The target was a bacterial type II toxin-antitoxin system VapC family toxin.

Target sequence: MRILLDTHIVLWALADSPRLSARAREVLTDPANDCWVSSGSVWEIVIKVALGKHHLGFPLAQLEAAIAEAGFQSLDVTMRHALAVEYVKTPHADPFDRLLLAQCEVETLRLLTTDKSLSQLHVALAC

Starting nanobody (VHH), numbered sequentially along the chain: EVQLVESGGGVVQPGGSLRLSCVASRITVSDRHMAWYRQTPGNQRDWLATILESGSTIYADSVKGRFTVSRDNAKNTVYLQMNSLRPEDTALYYCRDYGDNYWGQGTLVTVSS

This is the structural model for those sequences.
């Protein structure tokens, strides 16, 4: 299954957080799954760390290497992805979530999320 | 207030080993991420290794395979085992508490023949 990780899932996976559910760990470690991290999520992480809202346990300069070492693939945000945000059905989701949903539509990915407002969408995998 | 006290630094020959200790007070080292950094004069502090709250460990490429971070929760202490030391490892070594963003005073390691 081709899976895009929401930003909190990325943060929790890289920090080995107990907040990462058993279901999420099962999905992330299943060799049949291709797990992707958006550069949009990377940008959101950079913002949250600069604001003191998250602790990675290592410098931001190591973030790309940490993503690769965890076995995740990187997905760049393209012009097509940015324009597709217009058609996202959940206009009240924050801008980063709306971008991830747009990327899922364009790239045919499922979104792994703990957000209850998103987990009811067909594209979402609840964890 | 939080205090982090590093010790175990000293002079060692190339290829030698040292174990650094970071004793913490007023925090619990197993409740947060704890890290080791080092600094040479005129440079920023370089991240070396982290022991996560979970006990999992992460290393910078420059020290992977040579350095090992660990902790002893009963002693509230974080360790850095440094093996196969090189002259380039000469630096002031710091312990960092990511939970409250505290730093120790540092312990000096000198690797020279």
């Amino acid at each position: 299954m081709r899976i895009l990780l929401d930003t909190h899932i990325v943060l929790w996976a890289l920090a080995d957080s107990p907040r990462l559910s058993a279901r999420a760990r099962e999905v992330l470690t299943d060799p049949a799954n291709d797990c992707w991290v958006s550069s949009g999520s990377v940008w959101e992480i950079v913002i949250k760390v600069a604001l003191g809202k998250h602790h990675l346990g290592f410098p931001l300069a190591q973030l790309e290497a940490a993503i690769a070492e965890a076995g995740f693939q990187s997905l760049d945000v393209t012009m097509r992805h940015a324009l597709a945000v217009e058609y996202v059905k959940t206009p009240h989701a924050d801008p980063f979530d709306r971008l991830l949903l747009a990327q899922c539509e364009v790239e045919t990915l499922r979104l792994l999320t703990t957000d209850k407002s998103l987990s009811q969408l067909h594209v979402a995998l609840a964890c | 207030e939080v205090q982090l006290v590093e010790s175990g630094g000293g002079v060692v020959q190339p290829g030698g080993s040292l174990r650094l200790s970071c004793v913490a007070s007023r925090i619990t080292v197993s409740d947060r991420h704890m890290a080791w950094y080092r600094q040479t004069p005129g440079n920023q502090r370089d991240w070396l290794a982290t022991i996560l709250e979970s006990g999992s460990t992460i290393y910078a490429d420059s020290v992977k395979g040579r350095f090992t971070v660990s902790r002893d929760n009963a002693k509230n202490t974080v360790y850095l085992q440094m093996n196969s030391l090189r002259p380039e490892d000469t630096a002031l070594y710091y312990c960092r508490d990511y939970g409250d963003n505290y730093w120790g005073q540092g312990t000096l390691v000198t690797v020279s023949s």

All structures and effects described here are predictions from a structural model, and none has been verified by experiment.

Round 1 introduced H33F in CDR1, with L52F and I58F in CDR2. In the starting nanobody, H33 rested on target G57, L52 on target A15 and I58 on target F58. The combination strongly outperformed the start in silico and became the parent sequence. F33 now reached target A15 and L56 as well as G57, F52 spanned target A15 and F58, and the binder's F58 added target A66 and E69. The rings probably covered more of this largely nonpolar surface, although their separate contributions were unknown.

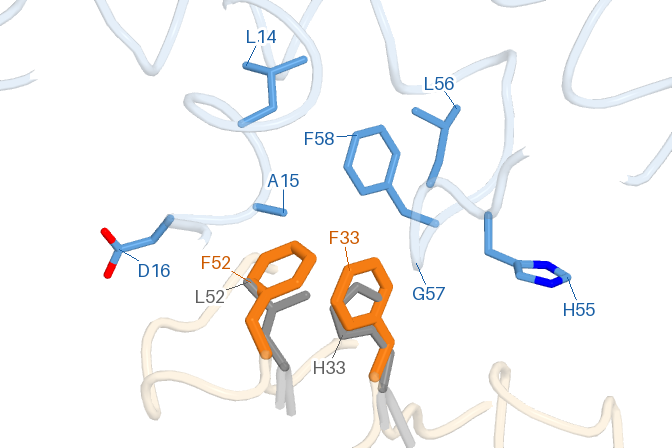
H33F and L52F near target A15, L56, G57 and F58, with old side chains in gray, new ones in orange and target residues in blue. Each close-up shows one of several predicted models, with close polar atoms joined by dashes; a bond that most other predictions lack is treated as absent in the text.

Round 2 combined F52K, S54Y and S56V in CDR2. F52 lay against target A15 and F58, while both serines hydrogen-bonded to target D16. The set was predicted to be strongly deleterious and was dropped. The model could not place the nanobody reliably. Putting a charge on a nonpolar patch while removing the small hydroxyl partners of D16 may have been too much.

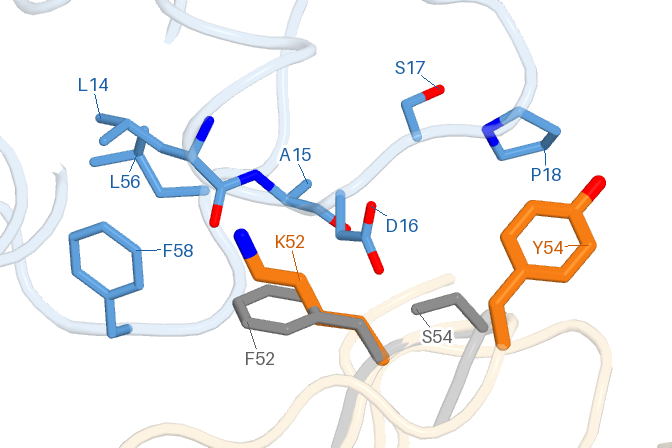
F52K and S54Y, overlaid on the earlier pose, near target A15, D16 and F58.

Round 3 paired F33G with S54T. F33 covered target A15, L56 and G57, and S54 hydrogen-bonded to target D16. This variant underperformed in silico and was not kept. T54 preserved the hydrogen bond, and a few packing contacts shifted nearby, but G33 made no consistent contact. Loss of the ring was the likelier cause.

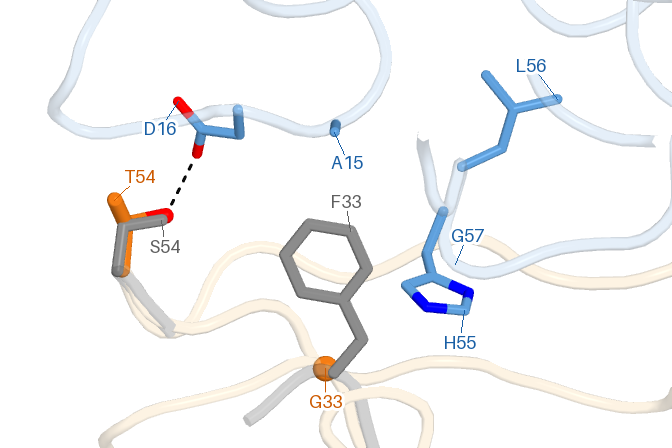
F33G and S54T beside target A15, D16, L56 and G57.

Round 4 tested F52H and E53S alongside Y98T in CDR3. F52 sat on target A15 and F58, and E53 grazed target P18. Y98 lay on target G57 and hydrogen-bonded to the backbone of target F58. The variant fell far below the parent sequence in silico and was discarded. No dependable binding mode emerged, perhaps because two large aromatic side chains had given way to smaller, more polar ones.

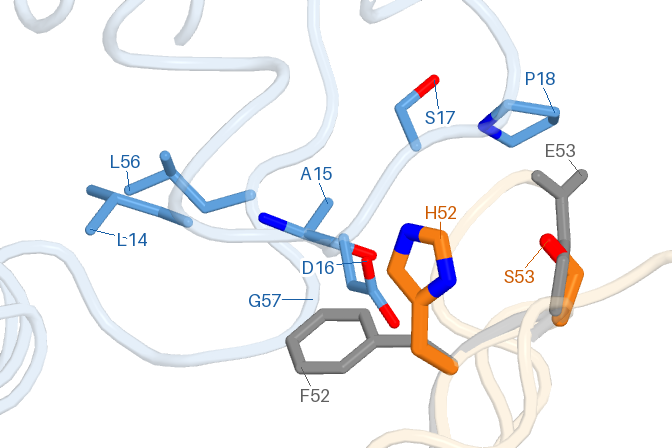
F52H and E53S, superimposed on the earlier pose, near target A15, P18 and L56.

Round 5 made F33D, T50Y and F58Y. F33 touched target A15, L56 and G57; T50, in CDR2, lay against target G57 and hydrogen-bonded to its backbone; and the binder's F58 met target F58, A66 and E69. The predicted effect was severely deleterious, so the parent sequence stood. The placement was uncertain. Aspartate is costly to bury, and tyrosine may not have fitted where threonine approached the target backbone so closely.

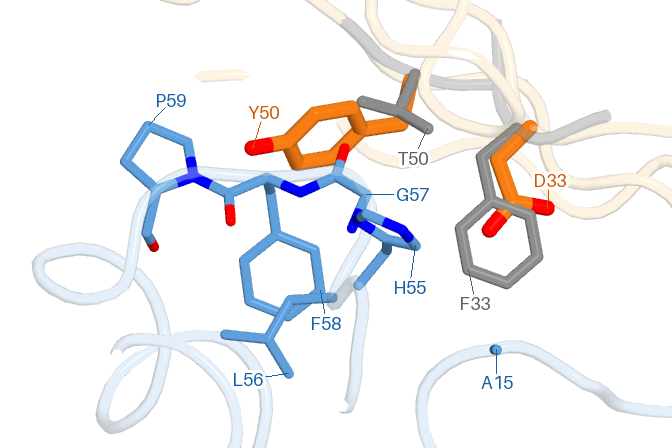
F33D and T50Y, overlaid on the earlier pose, near target A15, L56, G57 and F58.

Round 6 combined the reversion F58I with G99N in CDR3. The binder's F58 contacted target F58, A66 and E69, whereas G99 only brushed target H55. The pair was predicted to be beneficial, and the new parent sequence carried H33F, L52F and G99N. I58 retained only target F58, but N99 leaned on target H55 and hydrogen-bonded to it through the backbone, and Y98 gained packing on target F58. A closer fit of CDR3 plausibly explained the gain, and the ring at binder position 58 appeared dispensable.

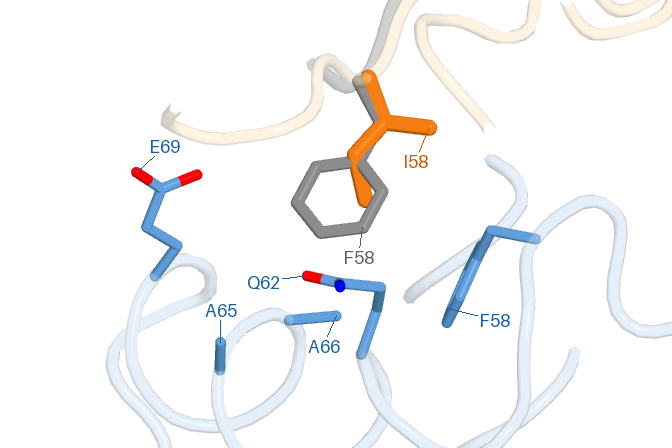
F58I facing target F58, Q62, A66 and E69.

Round 7 tried S54P and S56R, replacing the serines that hydrogen-bonded to target D16. The result underperformed in silico and was set aside. Both new residues touched D16 without hydrogen-bonding to it, although R56 packed against target L14 and bonded to its backbone. I58 gained target A66, while F33 lost target A15. Leaving D16 without its partners may have outweighed the new bond, and proline may also have constrained CDR2.

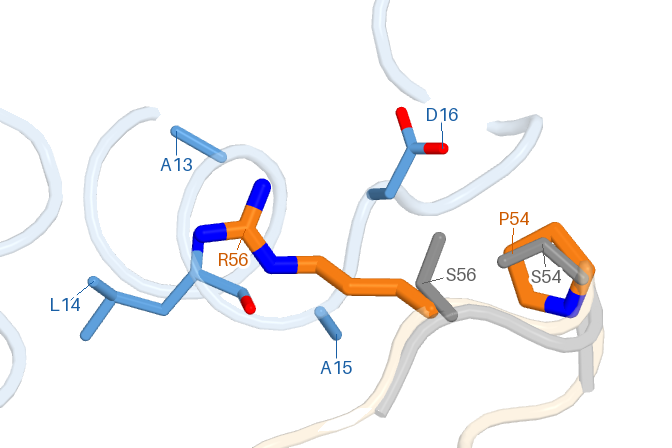
S56R and S54P next to target L14, A15 and D16.

Round 8 brought in S56K and Y98W. S56 touched and hydrogen-bonded to target D16, and Y98 lay over target G57 and F58, bonding to the latter's backbone. The variant outperformed the parent sequence in silico, and both mutations were carried forward. K56 stayed against D16 but bonded to the backbone of target L14. W98 gave up the tyrosine's hydrogen bond and spread across target H55, G57 and F58. Elsewhere, E53 settled on target P18, S54 added packing on D16, and binder D61 no longer sat near the like charge of target E69. Broader coverage by the indole and the longer reach of lysine could both have helped.

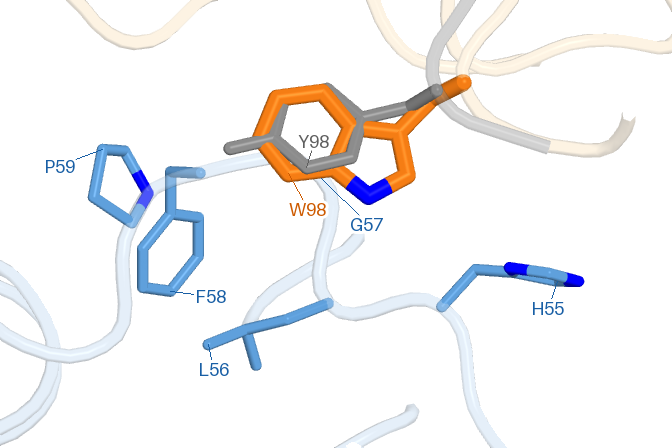
Y98W beside the target loop from H55 to P59.

Round 9 involved F33L, F52Y and E53Q. F33 now lay on target H55, L56 and G57, F52 on target A15, G57 and F58, and E53 on target P18. The mutations were predicted to be deleterious together and were not adopted. L33 held only H55, and Q53 had no persistent contact. Y52 kept A15 and bonded to the backbone of target L56, but lost G57 and F58. S54 switched its hydrogen bond from target D16 to the A15 backbone, and K56 gained packing on target L14. The new contacts apparently did not repay the lost coverage.

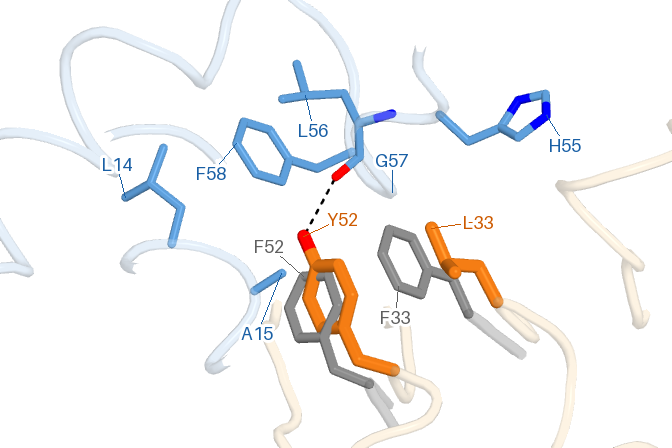
F52Y and F33L near target A15, H55, L56, G57 and F58.

Round 10 changed three aromatic residues through F33Y, F52I and W98L. All three touched target G57, with F33 also on target H55 and L56, F52 on A15 and F58, and W98 on H55 and F58. This design underperformed by a wide margin in silico and was rejected. It had no trustworthy docked position. Removing two rings from the same target loop was a plausible cause, which left the effect of the hydroxyl at 33 unresolved.

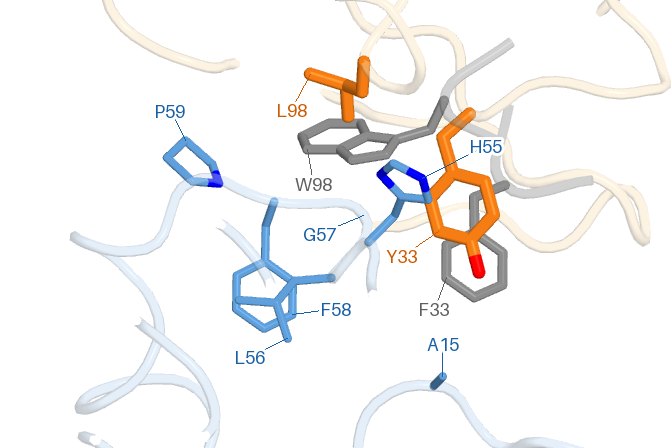
F33Y and W98L near target H55, L56, G57 and F58.

Round 11 revisited F52Y, this time with E53N. F52 contacted target A15, G57 and F58, and E53 contacted target P18. The prediction was deleterious, leaving the parent sequence unchanged. Y52 again bonded to the backbone of target L56 and lost target F58, N53 made no stable contact, and F33 slipped off target G57. The hydroxyl may have pulled the ring out of place, but both F52Y variants also lost the P18 contact, so the causes could not be separated.

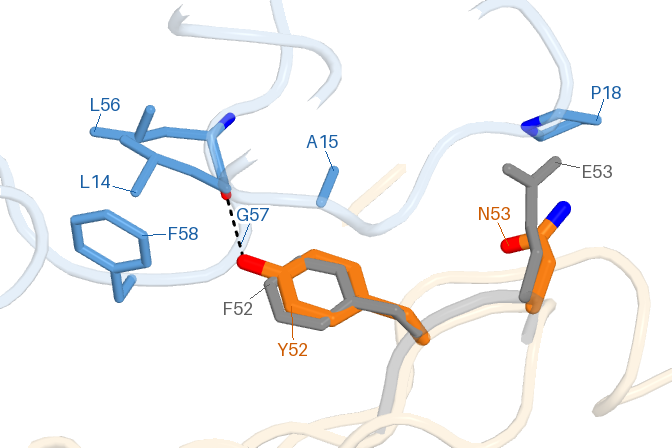
F52Y and E53N near target A15, P18, L56 and F58.

Round 12 consisted of F33I, S54F and K56R. F33 covered target H55, L56 and G57, S54 hydrogen-bonded to target D16, and K56 touched D16 while bonding to the target L14 backbone. The variant underperformed in silico and was not retained. R56 largely reproduced the lysine's contacts and added target A15. However, I33 lost L56, and F54 left D16 for target P18, which E53 no longer touched. The losses at 33 and 54 seemed the more probable explanation.

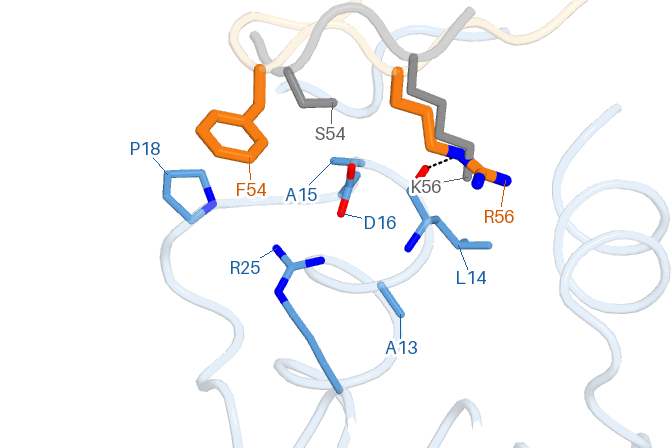
K56R and S54F near target L14, A15, D16 and P18.

Round 13 paired K56I with N99T. K56 bonded to the backbone of target L14 and rested on D16, while N99 had a backbone hydrogen bond with target H55. A large deleterious effect was predicted, and the pair was abandoned. The model found no convincing arrangement of the complex. Isoleucine has no side-chain donor to offer L14, and branching near the backbone may have disturbed either binder loop.

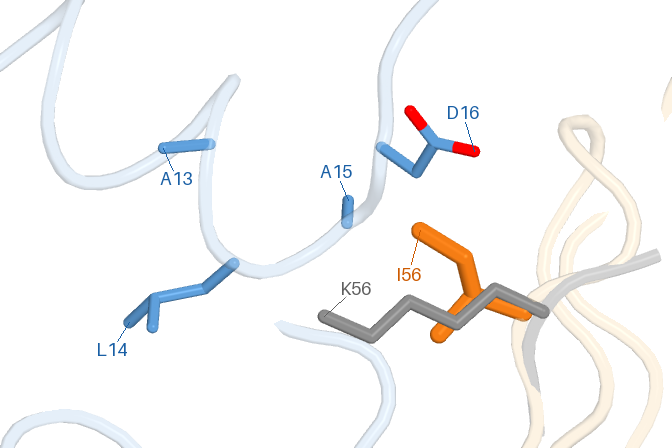
K56I, laid over the earlier pose, beside target L14, A15 and D16.

Round 14 tested F52R and K56N. F52 sat on target A15, G57 and F58, and K56 engaged target L14 and D16. The variant heavily underperformed in silico and was dropped. The nanobody adopted a different pose, with R52 touching target H122 and bonding to the backbones of target L121 and H122, while N56 had no lasting contact. These bonds probably reflected a poor fallback after the original site had become unfavorable.

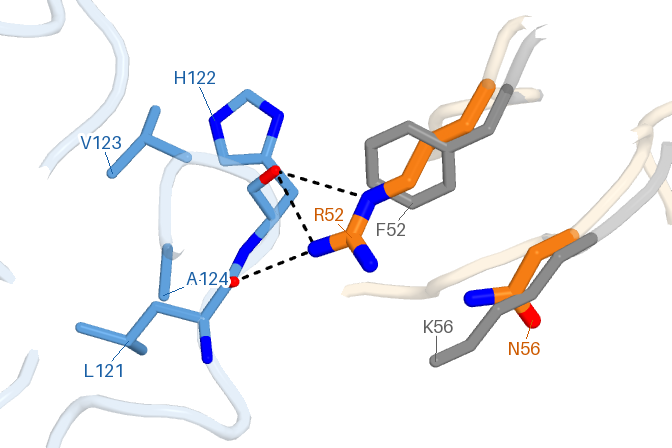
F52R and K56N near target L121 and H122, with the old binder superimposed on the new pose.

Round 15 combined F52R with N99K, replacing the ring on target A15, G57 and F58 and the residue whose backbone bonded to target H55. The pair was predicted to be highly deleterious and was not carried forward. No pose could be assigned with confidence. As in rounds 2 and 14, a positive charge at 52 likely suited the nonpolar patch badly, though K99 may have contributed.

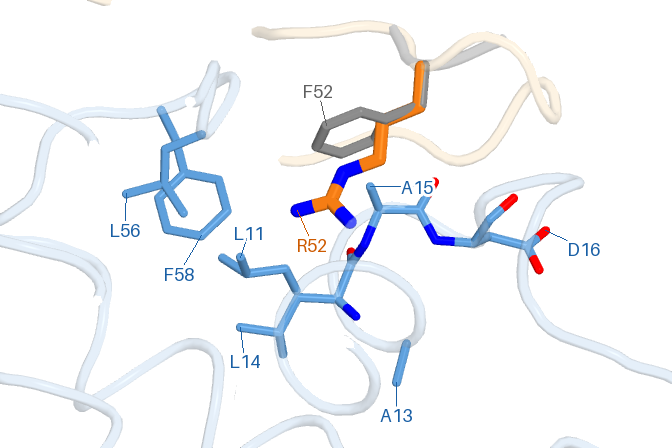
F52R, overlaid on the earlier pose, near target L14, A15, L56 and F58.

Round 16 introduced S54T, I58L and W98P. S54 touched and hydrogen-bonded to target D16, I58 met target F58, and W98 covered target H55, G57 and F58. In silico, the variant greatly underperformed the parent sequence, which was retained. T54 and L58 kept their predecessors' contacts, but P98 touched only G57, and F33 lost H55. This pointed to the missing indole, perhaps compounded by proline reshaping CDR3.

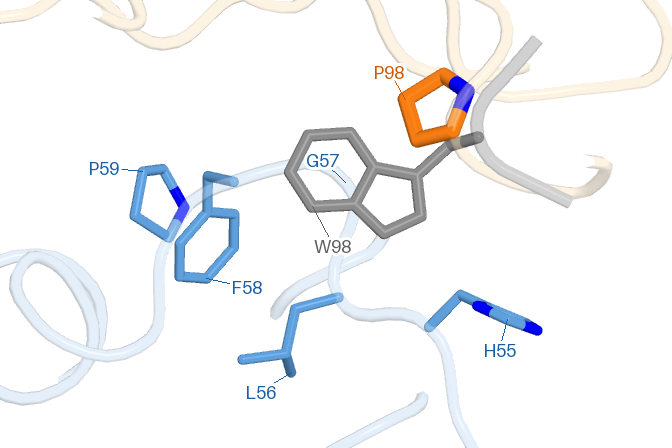
W98P against the target loop from H55 to P59.

Round 17 made T50D and N99E. T50 lay on target G57 and bonded to its backbone, and N99 bonded through its own backbone to target H55. The outcome was predicted to be strongly deleterious, and neither mutation was kept. The modelled complex was too uncertain to interpret. A carboxylate at 50 would be hard to bury against G57 and could not donate a hydrogen bond as threonine can; the role of E99 remained unclear.

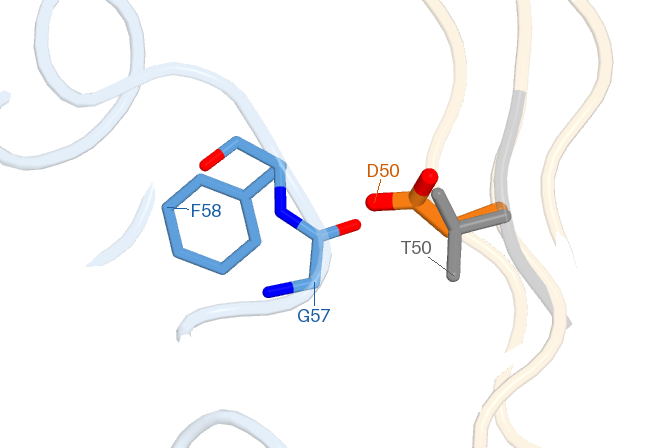
T50D, superimposed on the earlier pose, next to target G57 and F58.

Round 18 tried F52V and S54K. F52 bridged target A15, G57 and F58, and S54 hydrogen-bonded to target D16. This pair underperformed markedly in silico and was discarded. The nanobody had no well-defined placement. Valine was probably too short to span the patch, and lysine, despite a charge complementary to D16, may have been too long to replace serine.

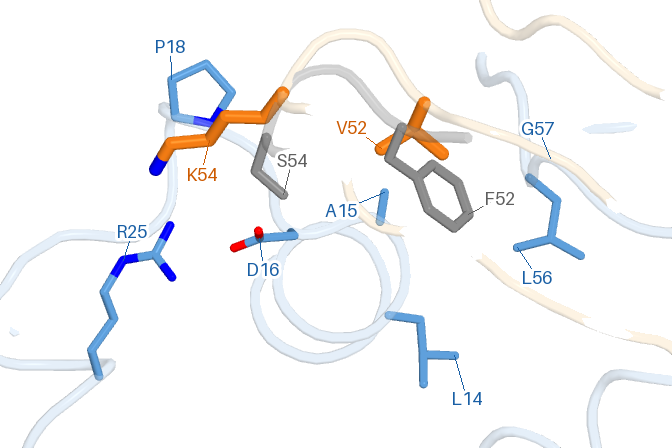
S54K and F52V near target A15, D16, P18 and G57.

Round 19 repeated F52V and S54K with the addition of I58Y. The original residues contacted target A15, G57 and F58 (F52), target D16 (S54) and target F58 (I58). The set was predicted to be severely deleterious, and the parent sequence stayed in place. Again no reliable pose was found. Tyrosine did not rescue the other two mutations, and little else could be inferred about it.

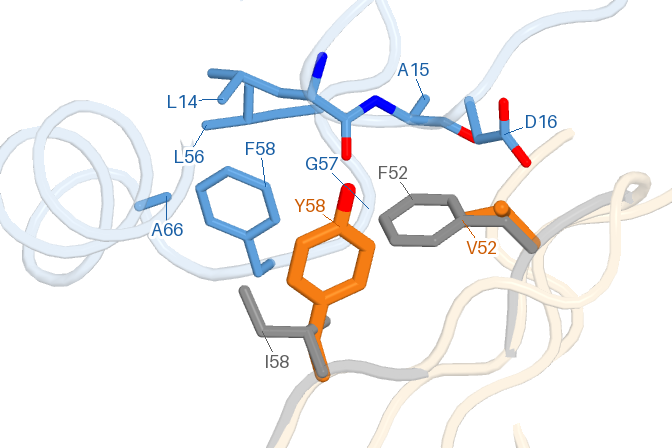
F52V and I58Y, overlaid on the earlier pose, near target A15, G57, F58 and A66.

The best design overall was the parent sequence from round 8, carrying H33F, L52F, S56K, Y98W and G99N. It far outperformed the starting nanobody in silico, and its interface was modelled with confidence.

Final sequence: EVQLVESGGGVVQPGGSLRLSCVASRITVSDRFMAWYRQTPGNQRDWLATIFESGKTIYADSVKGRFTVSRDNAKNTVYLQMNSLRPEDTALYYCRDWNDNYWGQGTLVTVSS

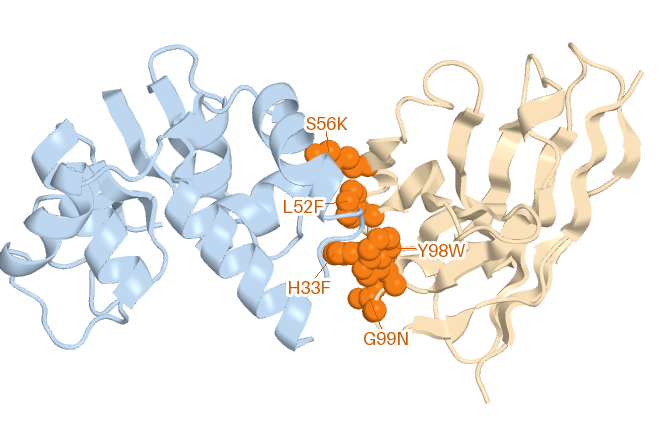
The final complex, with the target in pale blue, the binder in pale orange and side chains that differ from the start as orange spheres.

The predictions favored aromatic coverage of the target's H55–P59 loop and neighboring A15, provided by binder F33, F52 and W98. Binder T50 and N99 added backbone-related hydrogen bonds with target G57 and H55, and isoleucine sufficed at binder position 58 to meet target F58. At the polar edge, the predictions favored a small hydroxyl residue at binder position 54 for target D16, and a long donor such as lysine at 56 for the backbone at the helix end, L14. Binder E53 rested on target P18. In the framework, W47 covered target F58, P59 and Q62, and K64 formed a salt bridge with target E69; neither was varied.

The predictions disfavored designs with smaller side chains in place of the three aromatics, charges at binder positions 33, 50, 52 or 99, or no hydrogen-bond partner for target D16. Extra hydrogen bonds did not appear to compensate for lost packing on the central loop. Because every round changed several residues, these preferences were inferred from combinations and were not established for any single mutation.